The target is the antibiotic biosynthesis monooxygenase from Novosphingobium.

Target sequence: MILVIGTFRIPPENLALALPLAERVVHATRAEDGCIAYSYAQDLLDPGLIHVSEKWRDRAALDAHFKTAHMQAWITERASLALHDRAIRVFESDEGVAV

Starting nanobody (VHH), numbered sequentially along the chain: QVQLVESGGGVVQPGRSLRLSCAASGSISRLLGMGWYRQAPGKQRELVASIIVKDGKTNYADSVKGRFTISRDNSKNTMYLQMNSLKPEDTAVYYCYAVYLEPNPGGLWDGIEYWGQGTQVTVSS

Predicted structure:
Amino acid sequence: MILVIGTFRIPPENLALALPLAERVVHATRAEDGCIAYSYAQDLLDPGLIHVSEKWRDRAALDAHFKTAHMQAWITERASLALHDRAIRVFESDEGVAV
Amino acid sequence: QVQLVESGGGVVQPGRSLRLSCAASGSISRLLGMGWYRQAPGKQRELVASIIVKDGKTNYADSVKGRFTISRDNSKNTMYLQMNSLKPEDTAVYYCYAVYLEPNPGGLWDGIEYWGQGTQVTVSS
Repeated sequence: MILVIGTFRIPPENLALALPLAERVVHATRAEDGCIAYSYAQDLLDPGLIHVSEKWRDRAALDAHFKTAHMQAWITERASLALHDRAIRVFESDEGVAV
Repeated sequence: QVQLVESGGGVVQPGRSLRLSCAASGSISRLLGMGWYRQAPGKQRELVASIIVKDGKTNYADSVKGRFTISRDNSKNTMYLQMNSLKPEDTAVYYCYAVYLEPNPGGLWDGIEYWGQGTQVTVSS
């Protein structure tokens, strides 16, 4: 199982334009084969800081994700929205234990 | 290394047209999308238009909808911005950008952004 965890920033002046585009890519990504969880969340104390939490069945599912039309659109749109300070890490993991 | 070269900028009167061109040097097979960004002095940079290579889907800033048209020559790594009915408010440096799908050291694919040096568009009477 693959975990993708991190953050990125959206300039506050671009939030209104960026959030609907981010919502669209999140919806489309959740429908992909091998996507177990996919979430972008605004930080409670910093609305320009976006938290990324993703869970994928395997590496092949994550590689296929980057080839989808919706992800390629989002990658292009991120450039125009001045998304910055991407600090995202990929981890190989088991399913963990419920607490 | 991908290079982007803009051309077609200049000085025009209000209501006239210009066509910007952007030539990208990277592999067509890895090109995900291209677009135009502009920045006027003392203002924030803003998206003008973008186009996705795979399905041809376009996006426009509200301020340019119906006046500007982005297009691409699929046989060349060249993108165009047709700018009609130009207004003084369209005066800015126009930057093209391209996003290529490239592998990172971890073996994952990611989008890498490349930017041109910019071309000046001035709309004045």

All structures and outcomes described here are computed predictions, and none has been measured in an experiment.

The first step, Y97L at the base of the binder's CDR3, is predicted to improve binding greatly. The tyrosine only grazes target T76, A79 and S80, whereas the leucine settles against T76. Binder Y37 also gains hydrogen bonds to the backbone of target T76 and E77, and binder K57 is no longer near the like charge of target R24, although binder D110 loses its salt bridge to target R78. The smaller side chain probably lets this face of the nanobody seat more closely. The variant becomes the running best.

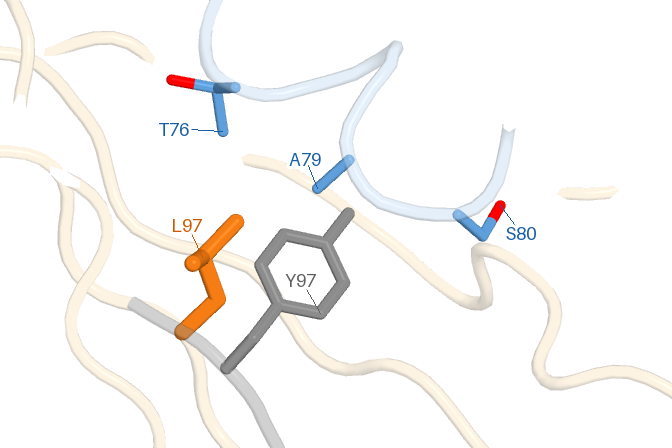
Y97L beside target T76, A79 and S80, with the old side chain in gray, the new one in orange and the target's residues in blue. In every panel, a dashed line is a polar contact in that particular model; the discussion ignores those that don't recur across predictions.

G35R, in CDR1, is predicted to impair binding severely. The glycine lies just within reach of target T76, and with arginine there the nanobody can no longer be placed reliably on the target. The likely reading is that a long, charged side chain has no room so close to the target helix. G35 stays.

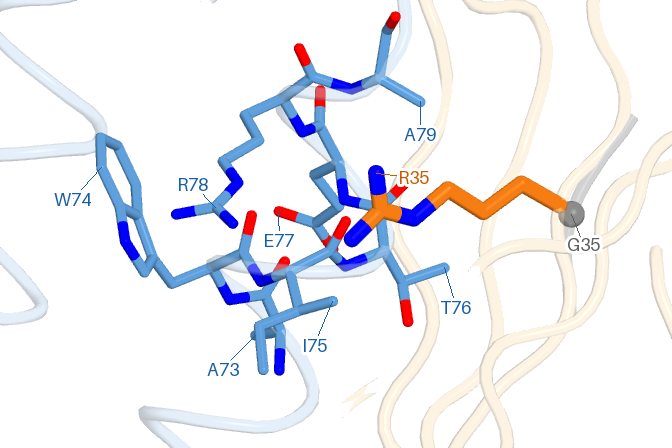
G35R laid onto the earlier design's pose, with target residues A73 through A79.

With K54Y, in CDR2, the prediction is impaired binding, and the lysine is kept. Both residues rest against target A69 and make a backbone hydrogen bond to target Q72. The losses fall on their neighbours: binder S50, I52 and D55 give up packing with target E77, T76 and A69, respectively. This suggests that accommodating the ring shifts the rest of the loop.

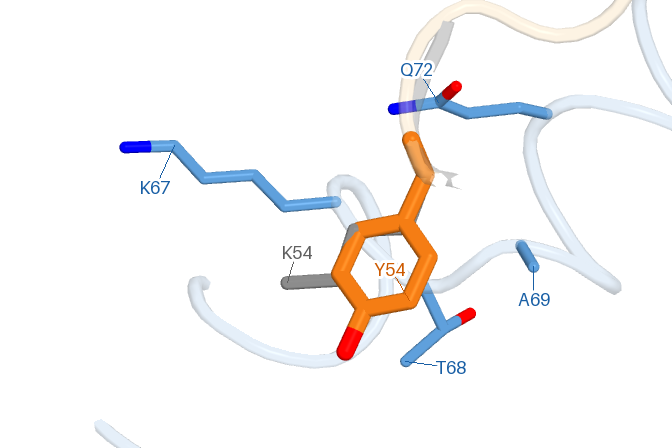
K54Y with target K67, T68, A69 and Q72.

Next, L32I in CDR1 is predicted to improve binding. Leucine contacts target Q72, and isoleucine reaches I75 as well. In CDR3, binder L101 and L108 gain contact with target F66, and L108 with target L62, while binder L97 and V99 ease away from target T76 and I75. Moving the branch closer to the backbone may let CDR3 fit this hydrophobic surface better. The substitution joins Y97L in the running best.

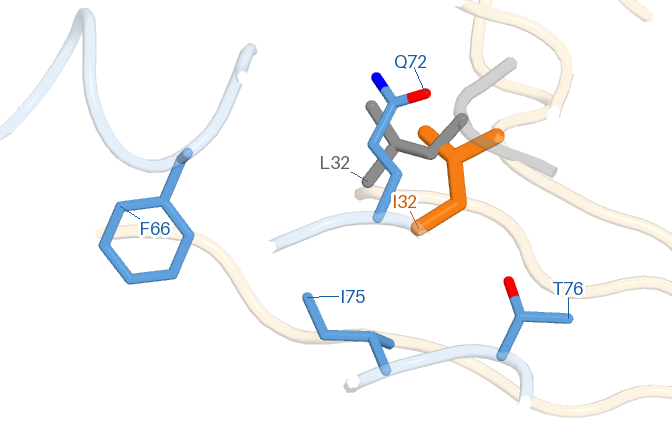
L32I with target F66, Q72, I75 and T76.

Trimming that residue with I32V leaves predicted binding about the same. Valine keeps the contact with target Q72 and loses I75, which binder V99 picks up, and binder Y37 gains a hydrogen bond to the backbone of target A79. Position 32 apparently does not have to touch I75 itself. The running best retains isoleucine.

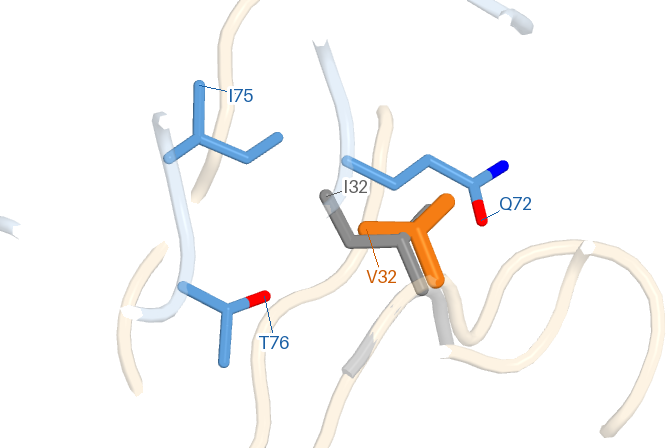
I32V with target Q72, I75 and T76.

D110T, in CDR3, makes no appreciable difference to predicted binding. The aspartate forms a salt bridge with target R86, while the threonine has no lasting partner. An ion pair can contribute little when its attraction only just repays the cost of shedding water, which may be the case here. The substitution is not carried forward.

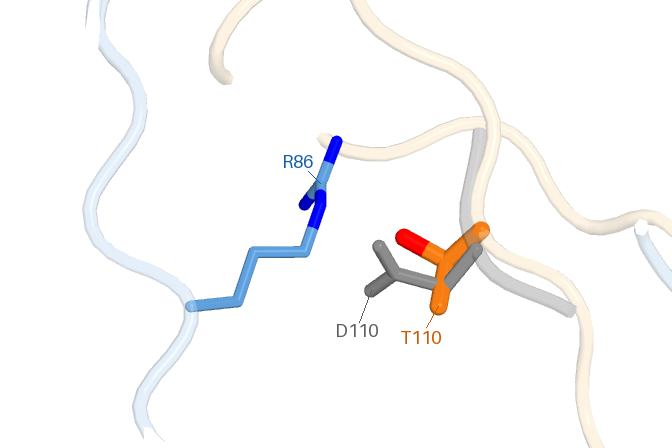
D110T with target R86.

L97F is predicted to impair binding and is set aside. Phenylalanine presses on target T76, where the leucine in the running best only brushes T76 and A79. Meanwhile binder Y37 trades its hydrogen bond to the backbone of target T76 for one to S80. Taken with the original tyrosine, this suggests that an aromatic ring at 97 keeps Y37 from its preferred position.

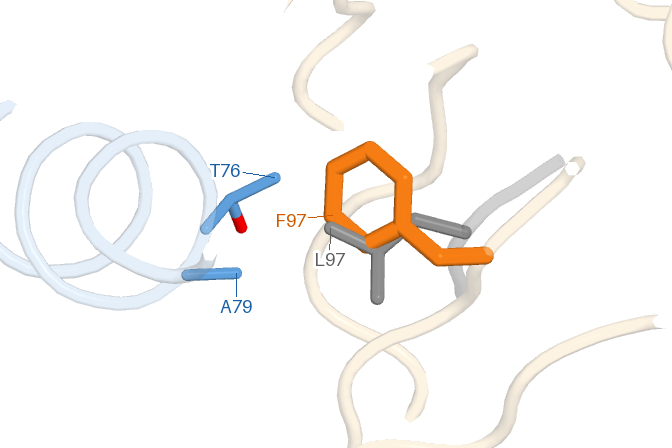
L97F with target T76 and A79.

Removing the side chain with L97G is expected to impair binding sharply. Glycine makes no persistent contact, binder Y37 loses its hydrogen bond to target T76 and its packing against A79, and binder S50 loses its hydrogen bond to target E77. Leucine is kept. Light as its own contacts are, it seems to be a spacer of suitable size, supporting its neighbours without crowding them.

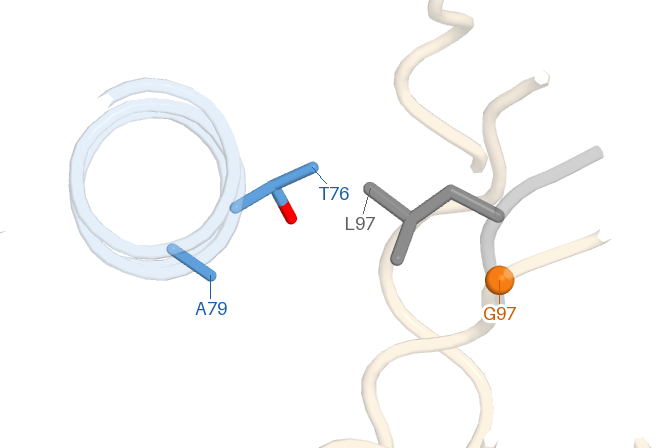
L97G with target T76 and A79.

Predicted binding is essentially unchanged by N59Q in CDR2. The asparagine both lies against target E77 and hydrogen-bonds to it, and the longer glutamine keeps only the packing. That hydrogen bond appears dispensable, perhaps because binder S50 also serves the same glutamate. The running best stays as it is.

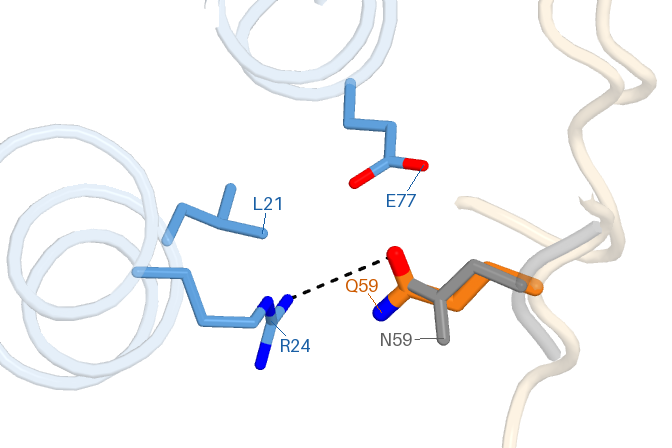
N59Q with target L21, R24 and E77.

V99Q, in CDR3, is predicted to impair binding by a wide margin. Valine simply sits against target T76. Glutamine touches both I75 and T76 and hydrogen-bonds to their backbone and to the T76 side chain, but binder Y37, S50 and K54 lose their hydrogen bonds to target T76, E77 and Q72. The longer polar residue seems to win its own bonds by disturbing those along the rest of the helix, and valine remains.

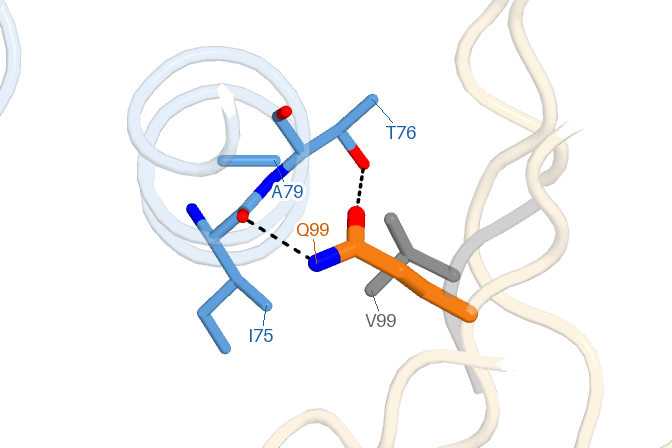
V99Q with target I75, T76 and A79.

K54M has little effect on predicted binding and is not adopted. Lysine contacts target A69 and makes a backbone hydrogen bond to Q72, while methionine lacks that bond and lies along target K67, T68 and A69. The positive charge therefore looks unnecessary, since a neutral chain of similar length and flexibility does about as well.

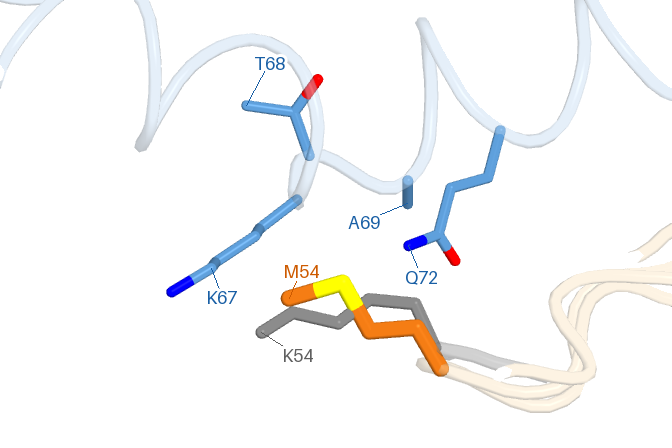
K54M with target K67, T68, A69 and Q72.

Back in CDR1, I32D is predicted to improve binding. Aspartate gives up the isoleucine's contact with target I75 but stays against Q72 and adds a hydrogen bond to it. In the binder's framework, Y37 gains a hydrogen bond to the backbone of target A79, and Q44 and R45 gain hydrogen bonds with target S80. A short carboxylate is a natural partner for a glutamine amide, which plausibly explains part of the gain, though the framework contacts may contribute too. This becomes the running best.

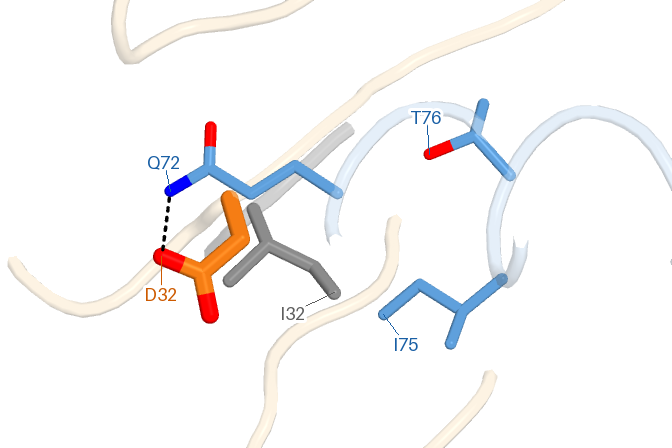
I32D with target Q72, I75 and T76.

The next step, P103L in CDR3, is predicted to impair binding. Neither residue makes sustained contact with the target, yet binder L101 loses target M71, and binder L108 loses target V4 and L62. Proline restricts the backbone, so it probably holds the loop in a shape that presents those leucines. It is retained.

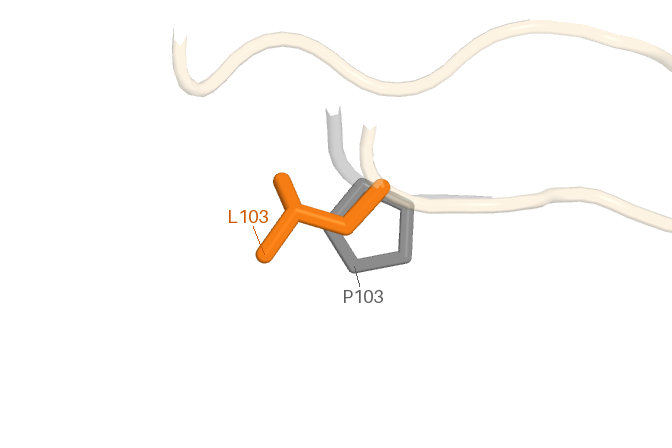
P103L, with no target residue close enough to be drawn.

For D55M, in CDR2, the prediction is strongly impaired binding. Aspartate and methionine both touch target A69, but binder K54 loses its contact there, binder I52 loses target T76, and binder Q44 loses its hydrogen bond to the backbone of target S80. The direct contact does not explain the result. Aspartate often stabilizes tight turns and may do so here, and it stays.

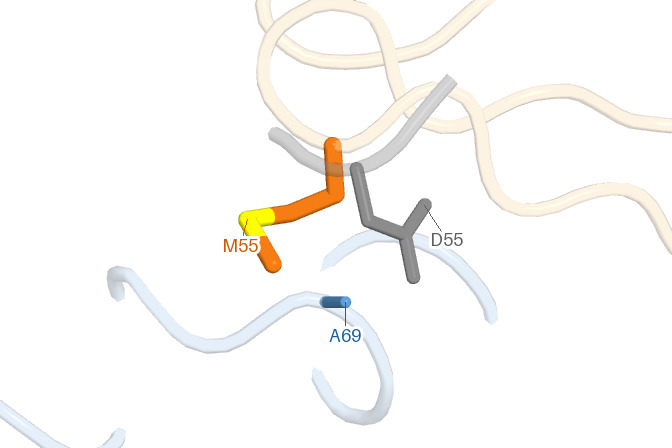
D55M with target A69.

Reversing a charge with K54E is predicted to impair binding heavily. Glutamate keeps the contact with target A69 and the backbone hydrogen bond to Q72, but loses the contact that lysine now makes with target K67. Binder L101 and W109 also lose packing with target M71 and D63, and binder Q44 its bond to target S80. Any attraction to target K67 evidently does not compensate. Since neutral methionine is tolerated, the trouble may be the added negative charge next to the binder's own D55. Lysine is kept.

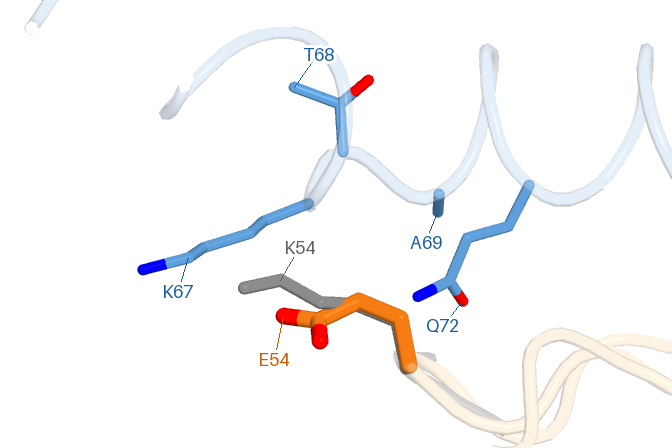
K54E with target K67, T68, A69 and Q72.

I52Y, in CDR2, is expected to impair binding drastically. Isoleucine nestles among target A69, Q72, A73 and T76 on one face of a helix, and the tyrosine variant yields no trustworthy arrangement of the complex. The small alanines allow a close approach that probably leaves no space for a phenol ring. The running best is unchanged.

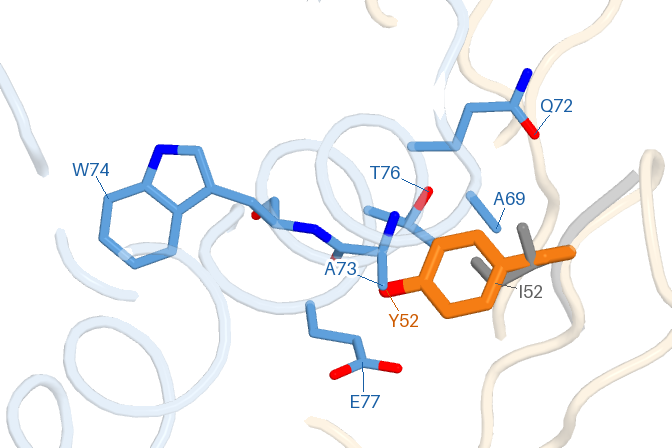
I52Y laid onto the earlier design's pose, with target A69, Q72, A73, W74, T76 and E77.

L108D, in CDR3, is predicted to impair binding greatly. Leucine sits in a largely hydrophobic pocket formed by target V4, L62, F66, R86, I88 and V90, and with aspartate no dependable binding mode emerges. Burying a carboxylate there would likely cost more than pairing with R86 could return, so the leucine remains.

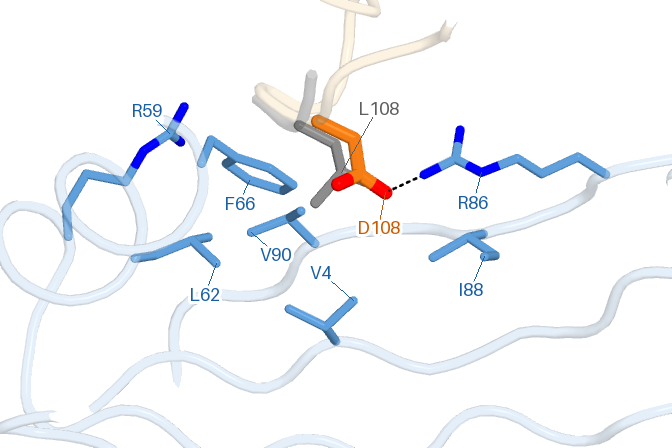
L108D with target V4, R59, L62, F66, R86, I88 and V90.

The best design overall is L32D+Y97L, with the aspartate reached by way of isoleucine. It is predicted to bind far better than the starting nanobody, and its interface is modelled with confidence.

Final sequence: QVQLVESGGGVVQPGRSLRLSCAASGSISRLDGMGWYRQAPGKQRELVASIIVKDGKTNYADSVKGRFTISRDNSKNTMYLQMNSLKPEDTAVYYCLAVYLEPNPGGLWDGIEYWGQGTQVTVSS

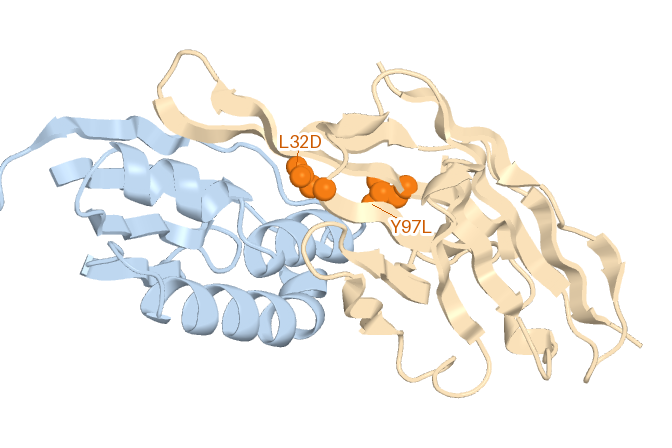
The whole final complex, with the target in pale blue, the binder in pale orange and the side chains of L32D+Y97L as orange spheres.

The predictions favor a binder that fits closely along the target's stretch from A69 to S80. Around target T76 they prefer compact residues on the binder: glycine at 35 and the aliphatic I52, L97 and V99. Arginine at 35, aromatic rings at 52 or 97, glutamine at 99 and glycine at 97 are all disfavored. Hydrogen bonds surround that core, from binder D32 to target Q72, from binder S50 to target E77, and from framework Y37, Q44 and R45 to the target between T76 and S80. At 32, aspartate is the best residue tried, ahead of isoleucine and valine, with leucine last.

The other anchor is hydrophobic. Binder L108 fills the pocket by target L62 and F66, flanked by binder L101 and W109, and the predictions favor keeping it nonpolar. They also favor retaining binder P103 and D55, which appear to shape their loops, and a flexible lysine or methionine at 54 over tyrosine or, especially, glutamate. The salt bridge from binder D110 and the hydrogen bond from binder N59 can each be given up at little predicted cost. Added bulk that gains a local contact while displacing its neighbours is best avoided.